Biochemist: How does a small protein grip a surface that mixes charged side chains with exposed aromatic and aliphatic ones? That is the problem posed by this site on 2,3-diphosphoglycerate-dependent phosphoglycerate mutase, and our candidate is a 63-residue minibinder.

The target is: MVEKVYLLRHGHINNGSEKRYLGRTDVPLDALGLEQAQALGEYFKAIHVDAIFTSPLKRCVQTTEMISKKYQVVEALSEIDMGDWENLPMAHIQSLYPKLYAQRGENLEYFTPPNGESFHMMAQRVRQAFEKIVQSVDGTIIIVAHAGVNRMILSHLFGIEINDMFSIVQPFACVNELTWDCERLQWEYRKVL

The starting binder is: FEKTPKRIFDDEFFLAEVYPVIGKENVYMVEITKKIPNYGRILRVVMEEELIEEYVDDVTSYL

Folding the sequences together gives this model.
């Protein structure tokens, strides 16, 4: 069983000048994000790591590759699927679908964009993937994922409701340190970056 | 927390208001409201100042 998990959010991305829904949309790191990923590589140089797991999305793979060239891609660690809303301006959605636009903010756990997924659905795949990962390897691992994915993991481990997930602050390139306390049979949490 | 916000982020989609927490240095309450017909506060979260701008961008990207 894993004893320590470093749970990372990918580096900075450029969303452009217009606010858009970006879940599975495969946006790469920007220049700041590449600098952040390089700093993460320096951070982990002196830390022994037995395995690395990453979301398949380019921003996570780019972050991971600045740390190590040896890693496993885990499809279930992908960010939320916004479906038909992917890469569309919020103004477009508000104008064409004002009722659905309003419903999105009112209940994040169960609202499902057309052909997308809810946070409830995402939580099921992400939490299952996390449990499988920590049972499959011994020692210390890195997981590189997204703010939404990290919130689903951390909310599960520490008993936070999905609708309260934004109490979990996840800056770009942040590092969440999770240590298994075998005496208390629970995870200990510390944000180290 | 103080009743006058120190900082406001106000755009077409969201209002975010930043309030100092009384008795604590560099600790703020961030309140975010999605602009919809029945306005209501969506969340309130406490954090240090350097995290606020990125936090607002992060959270509103999901709303």
């Amino acid at each position: 069983m894993v004893e320590k998990v470093y749970l990372l959010r990918h580096g900075h991305i450029n969303n452009g000048s217009e606010k858009r829904y970006l879940g599975r949309t495969d946006v790469p790191l920007d220049a700041l994000g590449l600098e952040q990923a390089q700093a993460l590589g320096e951070y982990f140089k002196a830390i022994h790591v037995d395995a690395i797991f990453t979301s398949p999305l380019k921003r996570c793979v780019q972050t991971t590759e600045m740390i190590s060239k040896k890693y496993q891609v885990v499809e279930a660690l992908s960010e939320i699927d916004m479906g038909d809303w992917e890469n569309l301006p919020m103004a477009h959605i508000q104008s064409l679908y004002p009722k659905l636009y309003a419903q999105r903010g009112e209940n994040l756990e169960y609202f499902t964009p057309p052909n997308g997924e809810s946070f409830h659905m995402m939580a099921q795949r992400v939490r299952q993937a996390f449990e499988k990962i920590v049972q499959s390897v011994d020692g210390t691992i890195i997981i590189v994922a997204h703010a939404g994915v990290n919130r689903m993991i951390l909310s599960h481990l520490f008993g936070i409701e999905i609708n309260d997930m934004f109490s979990i602050v996840q800056p770009f390139a942040c590092v969440n340190e999770l240590t298994w306390d075998c005496e208390r049979l629970q995870w200990e949490y510390r944000k180290v970056l | 927390f103080e009743k006058t916000p120190k900082r406001i982020f106000d755009d077409e989609f969201f209002l975010a208001e930043v309030y100092p927490v009384i008795g604590k240095e560099n600790v703020y309450m961030v309140e975010i409201t999605k602009k919809i017909p029945n306005y209501g506060r969506i969340l309130r979260v406490v954090m240090e100042e350097e995290l606020i701008e990125e936090y607002v961008d992060d959270v509103t990207s999901y709303l």

Structural biologist: The structures and binding effects here are all computed, and none is measured. Each step is compared with the best design so far, the template.

Biochemist: Take E54→K. In the binder's helix, E54 forms a salt bridge with target R9, rests against P171 and F172, and hydrogen-bonds to the F172 backbone. What happens to affinity?

Structural biologist: Predicted affinity decreases. Lysine finds no lasting contact, probably because it brings a positive charge toward R9 and cannot accept a hydrogen bond. The template stays.

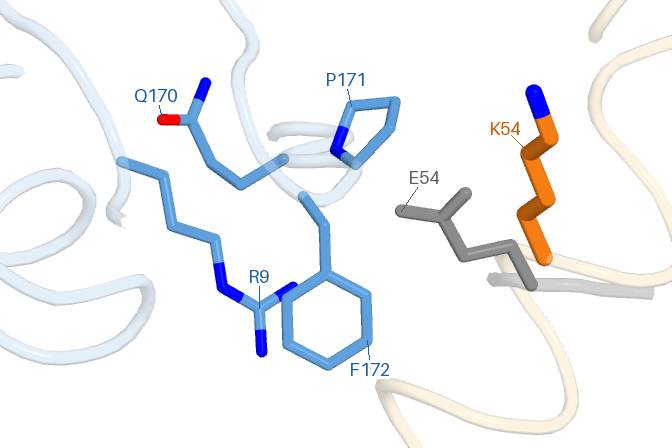
E54→K near target R9, P171 and F172, with the old side chain gray, the new one orange and target residues blue. Throughout, dashed lines are the polar contacts of just the one model drawn; only those that persist from model to model count as bonds in the text.

Biochemist: Binder loop residue E12 only grazes target Q94. True or false: E12→Y changes binding very little.

Structural biologist: True, as modelled. Tyrosine also just brushes Q94, so this position seems peripheral, although some contacts elsewhere rearrange. We keep E12.

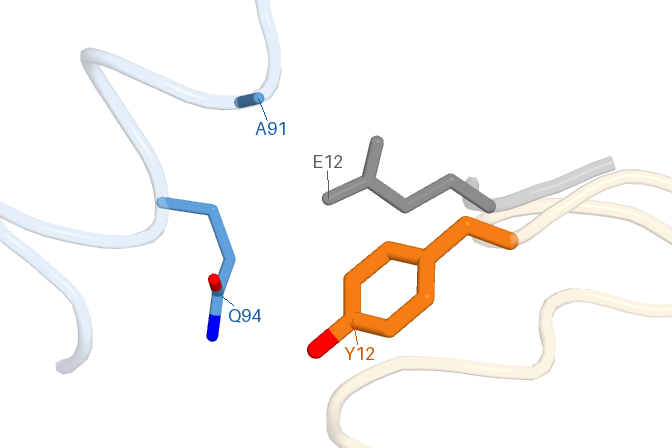
E12→Y beside target A91 and Q94.

Biochemist: Is binding gained or reduced with E54→Q + L63→K? Besides the E54 contacts, this involves the binder's terminal leucine, which lies against target L108 and hydrogen-bonds through its backbone to Y21.

Structural biologist: Greatly reduced, in the prediction, and no reliable binding arrangement emerges. Losing the acid near R9 and putting a charge beside L108 could each be costly, but this step cannot separate them. Neither swap is kept.

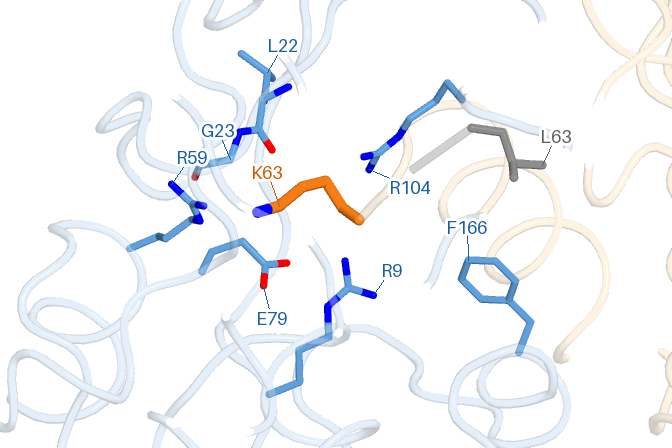
L63→K, overlaid on the earlier pose, with target R9, E79, R104 and F166.

Biochemist: Does L63→H alone, at that same spot by target Y21 and L108, make the binder less effective?

Structural biologist: Yes, it is predicted to be far less effective. Histidine retains both contacts and even adds F166, but binder K34 loses its hydrogen bond to target Y101, and I36 leaves Y101 and A102. A polar ring may suit this hydrophobic spot poorly, though the local contacts don't explain so large a drop. Leucine stays.

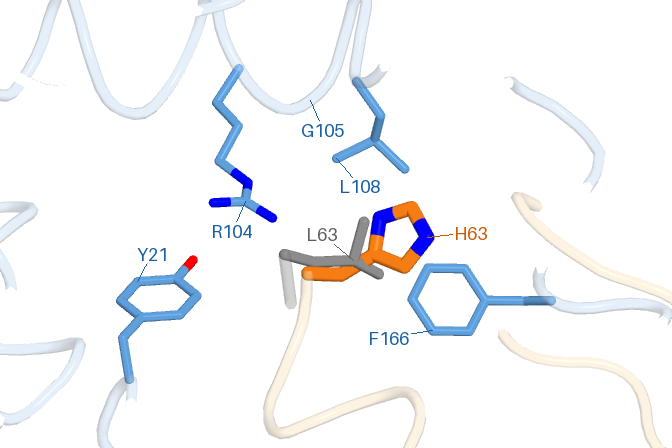
L63→H among target Y21, L108 and F166.

Biochemist: Is I36→L + G40→H likely to hurt? Binder loop residue I36 leans on target Y101 and A102, while G40, in a strand, has no consistent contact.

Structural biologist: No, the modelled interaction stays about the same. Leucine covers the same two residues, as one might expect of an isomer, and histidine engages nothing steadily. The template is unchanged.

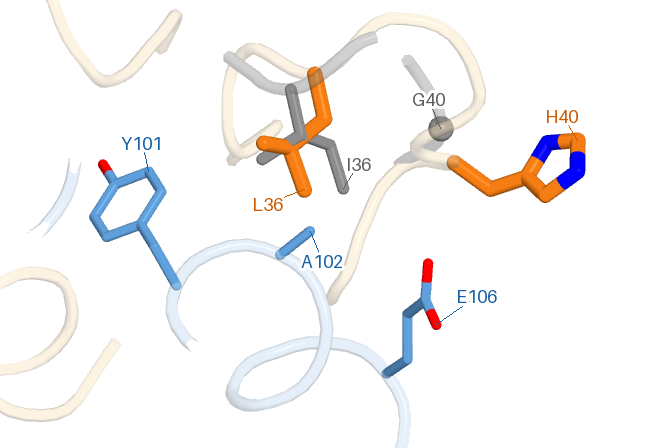
I36→L + G40→H with target Y101, A102 and E106.

Biochemist: Does L63→V disrupt association? It shortens the residue that meets target Y21 and L108.

Structural biologist: Yes, predicted association is weakened. The binder shifts, and valine only skims several target residues, including Y21, F119 and F166, without the hydrogen bond or the L108 contact. Taken with histidine, that suggests the spot needs both leucine's reach and its nonpolar character. We retain L63.

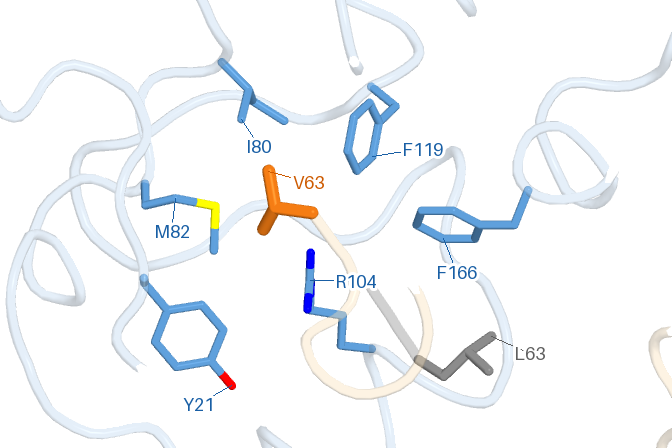
L63→V near target Y21, F119 and F166, with the old binder overlaid on the new pose.

Biochemist: K34, on a binder strand, lies along target Y101 and hydrogen-bonds to its backbone. How does K34→Y affect affinity?

Structural biologist: Computed affinity falls. Tyrosine gives up Y101 and merely grazes F166, while binder F13 and F14 lose contacts with target M90 and K19, respectively. A rigid ring probably cannot fit where the flexible lysine does, so this swap is dropped.

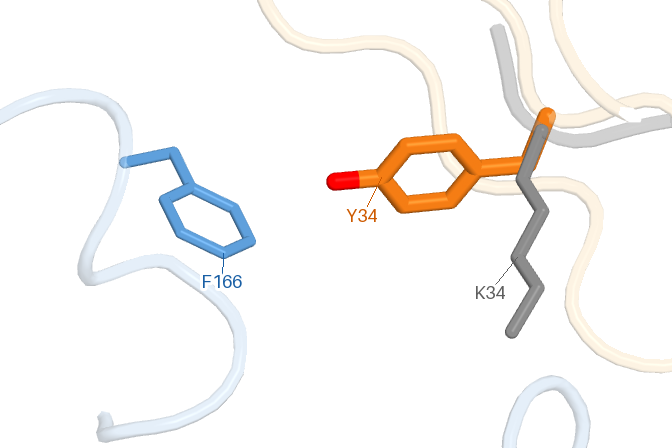
K34→Y and target F166, with the old binder overlaid on the new pose.

Biochemist: True or false: K34→N, replacing the same partner of target Y101, makes little difference.

Structural biologist: True, according to the prediction. Asparagine hardly reaches Y101, but new interactions appear, including a salt bridge from binder D57 to target K19 and a hydrogen bond from binder R41 to the target's N163 backbone. These may offset the losses. The template keeps lysine.

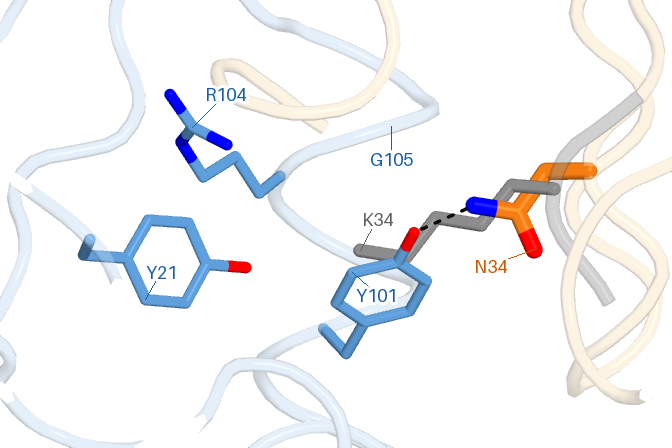
K34→N near target Y21, Y101 and R104.

Biochemist: F13, in a binder loop, sits against target M90, A91 and Q94. Is binding gained or reduced with F13→L?

Structural biologist: Predicted binding is gained. Leucine holds M90 and A91 and lets go of Q94. A smaller aliphatic side chain may settle more easily against that helix, though no added contact accounts for the gain. F13→L enters the template.

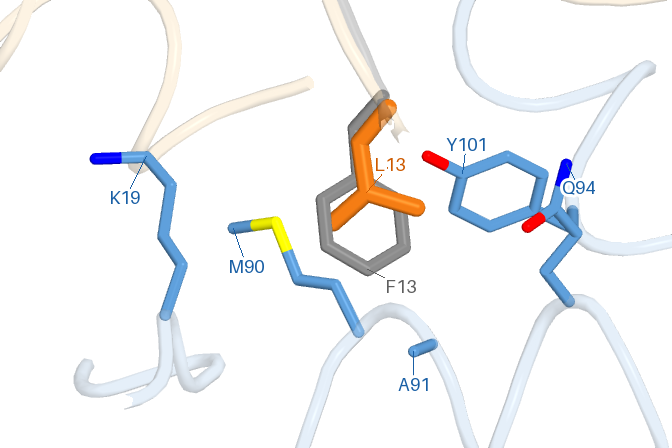
F13→L beside target M90, A91 and Q94.

Biochemist: Does Y55→L + Y62→E make the binder less effective? Both tyrosines are in its helix. Y55 touches target V169 and hydrogen-bonds to the F166 backbone. Y62 nestles among E79, F119, A147, G148 and F166, hydrogen-bonding to E79 and the G148 backbone, and through its own backbone to R104.

Structural biologist: Yes, far less effective by prediction, with no trustworthy placement on the target. Leucine lacks Y55's hydroxyl, and glutamate would put a negative charge beside E79 in place of a well-enclosed ring. Either could be responsible, and both tyrosines stay.

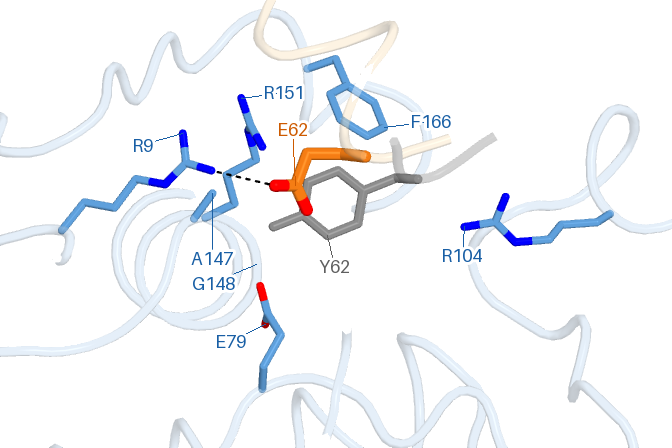
Y62→E among target E79, R104, A147, G148 and F166.

Biochemist: Is P37→S + V46→S likely to hurt? Neither binder residue, P37 in a loop or V46 in a strand, touches the target consistently.

Structural biologist: No, it is expected to help. S37 now meets target A102, and S46 lightly touches V169. Binder I36 extends to Q94 and P98, and K34 adds a hydrogen bond to the R104 backbone, although E54 loses its salt bridge with R9. Removing proline may let the loop settle closer, but neither swap can be credited alone. Both join F13→L in the template.

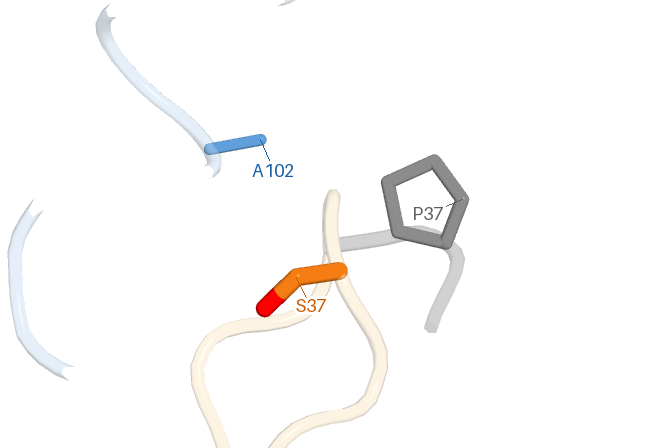
P37→S beside target A102.

Biochemist: Binder strand residue F14 rests on target K19 and M90. Does F14→R disrupt association?

Structural biologist: Yes, severely, in the model. Arginine loses M90 and scarcely touches K19, and binder K34 comes away from Y101 and R104. The ring presumably suits methionine and the hydrocarbon stem of lysine, whereas arginine brings like charges together. F14 stays.

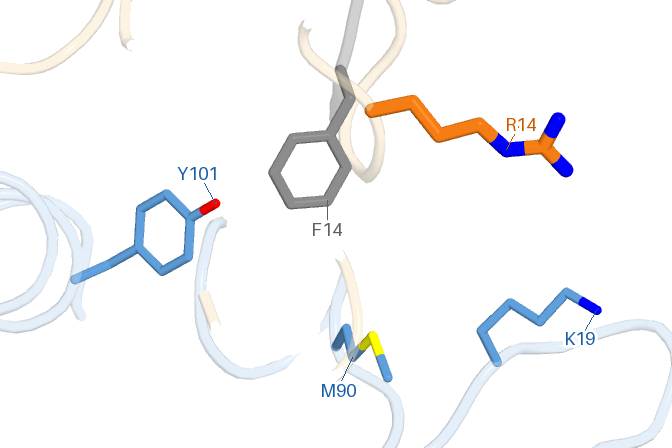
F14→R with target K19, M90 and Y101.

Biochemist: In this template, binder E54 still contacts target P171 and F172 and bonds to the F172 backbone. What does E54→V do to affinity?

Structural biologist: Predicted affinity drops sharply, and no dependable pose is found. With the salt bridge already absent, the likely costs are the hydrogen bond and glutamate's reach. Valine is also a poor helix former. We keep E54.

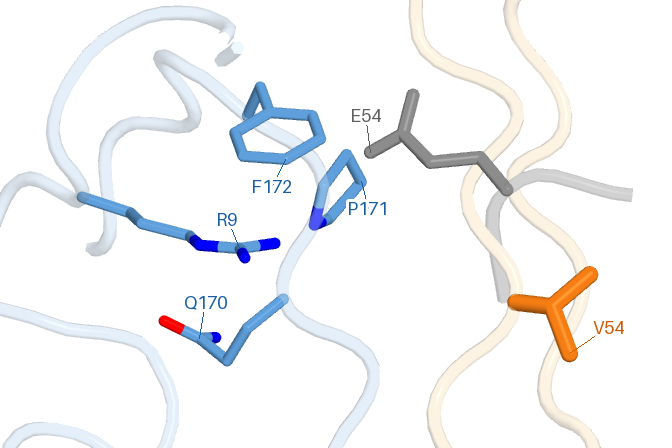
E54→V, overlaid on the earlier pose, near target R9, P171 and F172.

Biochemist: True or false: L43→K + E54→D changes binding very little. Binder strand residue L43 lies against target F166, and E54 has those same contacts at P171 and F172.

Structural biologist: False; modelled binding deteriorates. Lysine still touches F166. Aspartate keeps P171 and the backbone hydrogen bond and restores the R9 salt bridge, but no longer packs against F172. Binder K34 and R41 also lose hydrogen bonds to the target's R104 and G105 backbone. The shorter acid or the charge beside F166 could be at fault, and the recovered salt bridge apparently doesn't compensate. Neither swap is adopted.

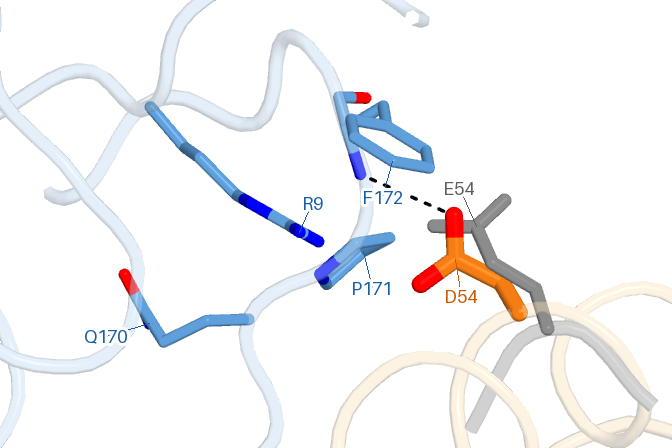
E54→D near target R9, P171 and F172.

Biochemist: Is binding gained or reduced with D58→Y + Y62→E? In the binder's helix, D58 pairs with target R9 and R151, and Y62 fills the pocket by E79 and F166.

Structural biologist: Predicted binding is greatly reduced, with no credible pose. Tyrosine cannot replace the charge pairing with two arginines, and glutamate would again face E79. Both steps containing Y62→E fare very badly, which casts suspicion on it, but it never appears alone. The template stands.

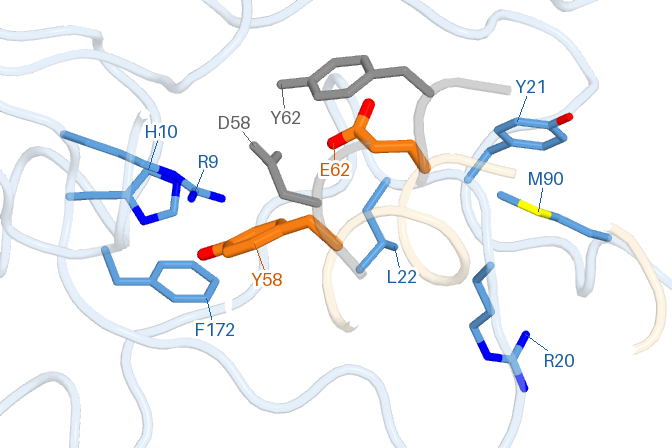
D58→Y + Y62→E, overlaid on the earlier pose, with target R9, R20, Y21 and M90.

Biochemist: Binder K34 now lies along target Y101 and hydrogen-bonds to the backbones of both Y101 and R104. Does K34→Q make the binder less effective?

Structural biologist: Yes, much less, as computed. Glutamine makes a hydrogen bond to Y101 but loses R104, and binder I36 withdraws from Q94 and P98. Asparagine is tolerated in the earlier template, so lysine may matter more once the neighboring loop lies closer, though the two amides are never compared in the same background. K34 stays.

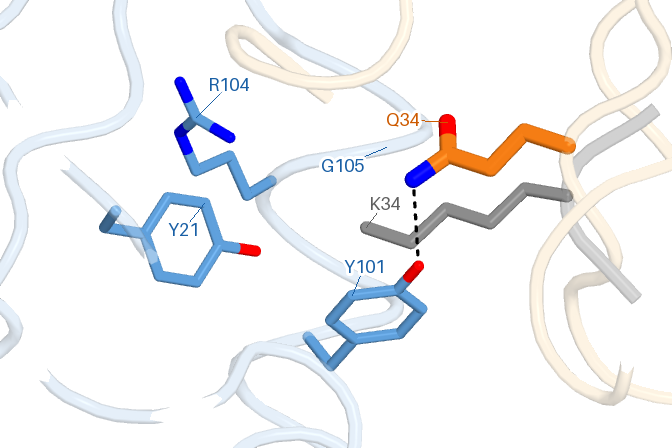
K34→Q near target Y21, Y101 and R104.

Biochemist: Which design comes out best overall?

Structural biologist: The one carrying F13→L + P37→S + V46→S. It is predicted to bind far better than the start, with a confidently modelled interface.

Its sequence is: FEKTPKRIFDDELFLAEVYPVIGKENVYMVEITKKISNYGRILRVSMEEELIEEYVDDVTSYL

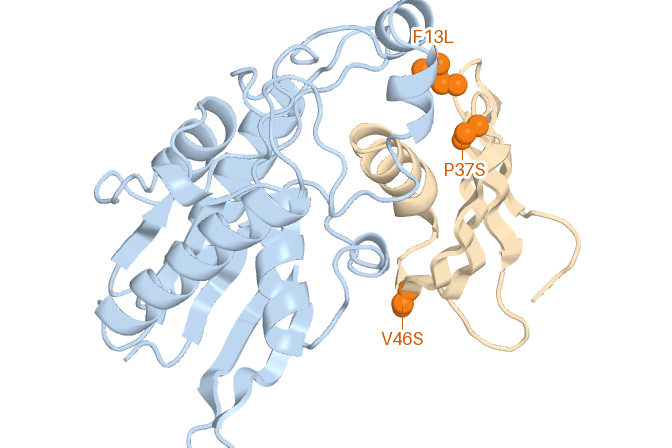
The final complex, with the target pale blue, the binder pale orange and the side chains changed from the start as orange spheres.

Biochemist: So what does this target want from a binder?

Structural biologist: The predictions favor a helix presenting glutamate at 54 to the target's P171 and F172, followed by a terminal leucine at 63 against L108 and F166. Between them, binder D58 pairs with two target arginines, Y55 bonds to the F166 backbone, and Y62 fills the pocket by E79. Those three look worth preserving, though the evidence comes only from paired swaps.

Outside the helix, the predictions favor leucine at 13 and phenylalanine at 14 around target M90, lysine at 34 reaching the Y101 and R104 backbone, an aliphatic residue at 36, and serines at 37 and 46 taken together. They argue against positive charge at 14 or 54, valine at 54 or 63, histidine at 63, tyrosine or glutamine at 34, and probably an acid at 62.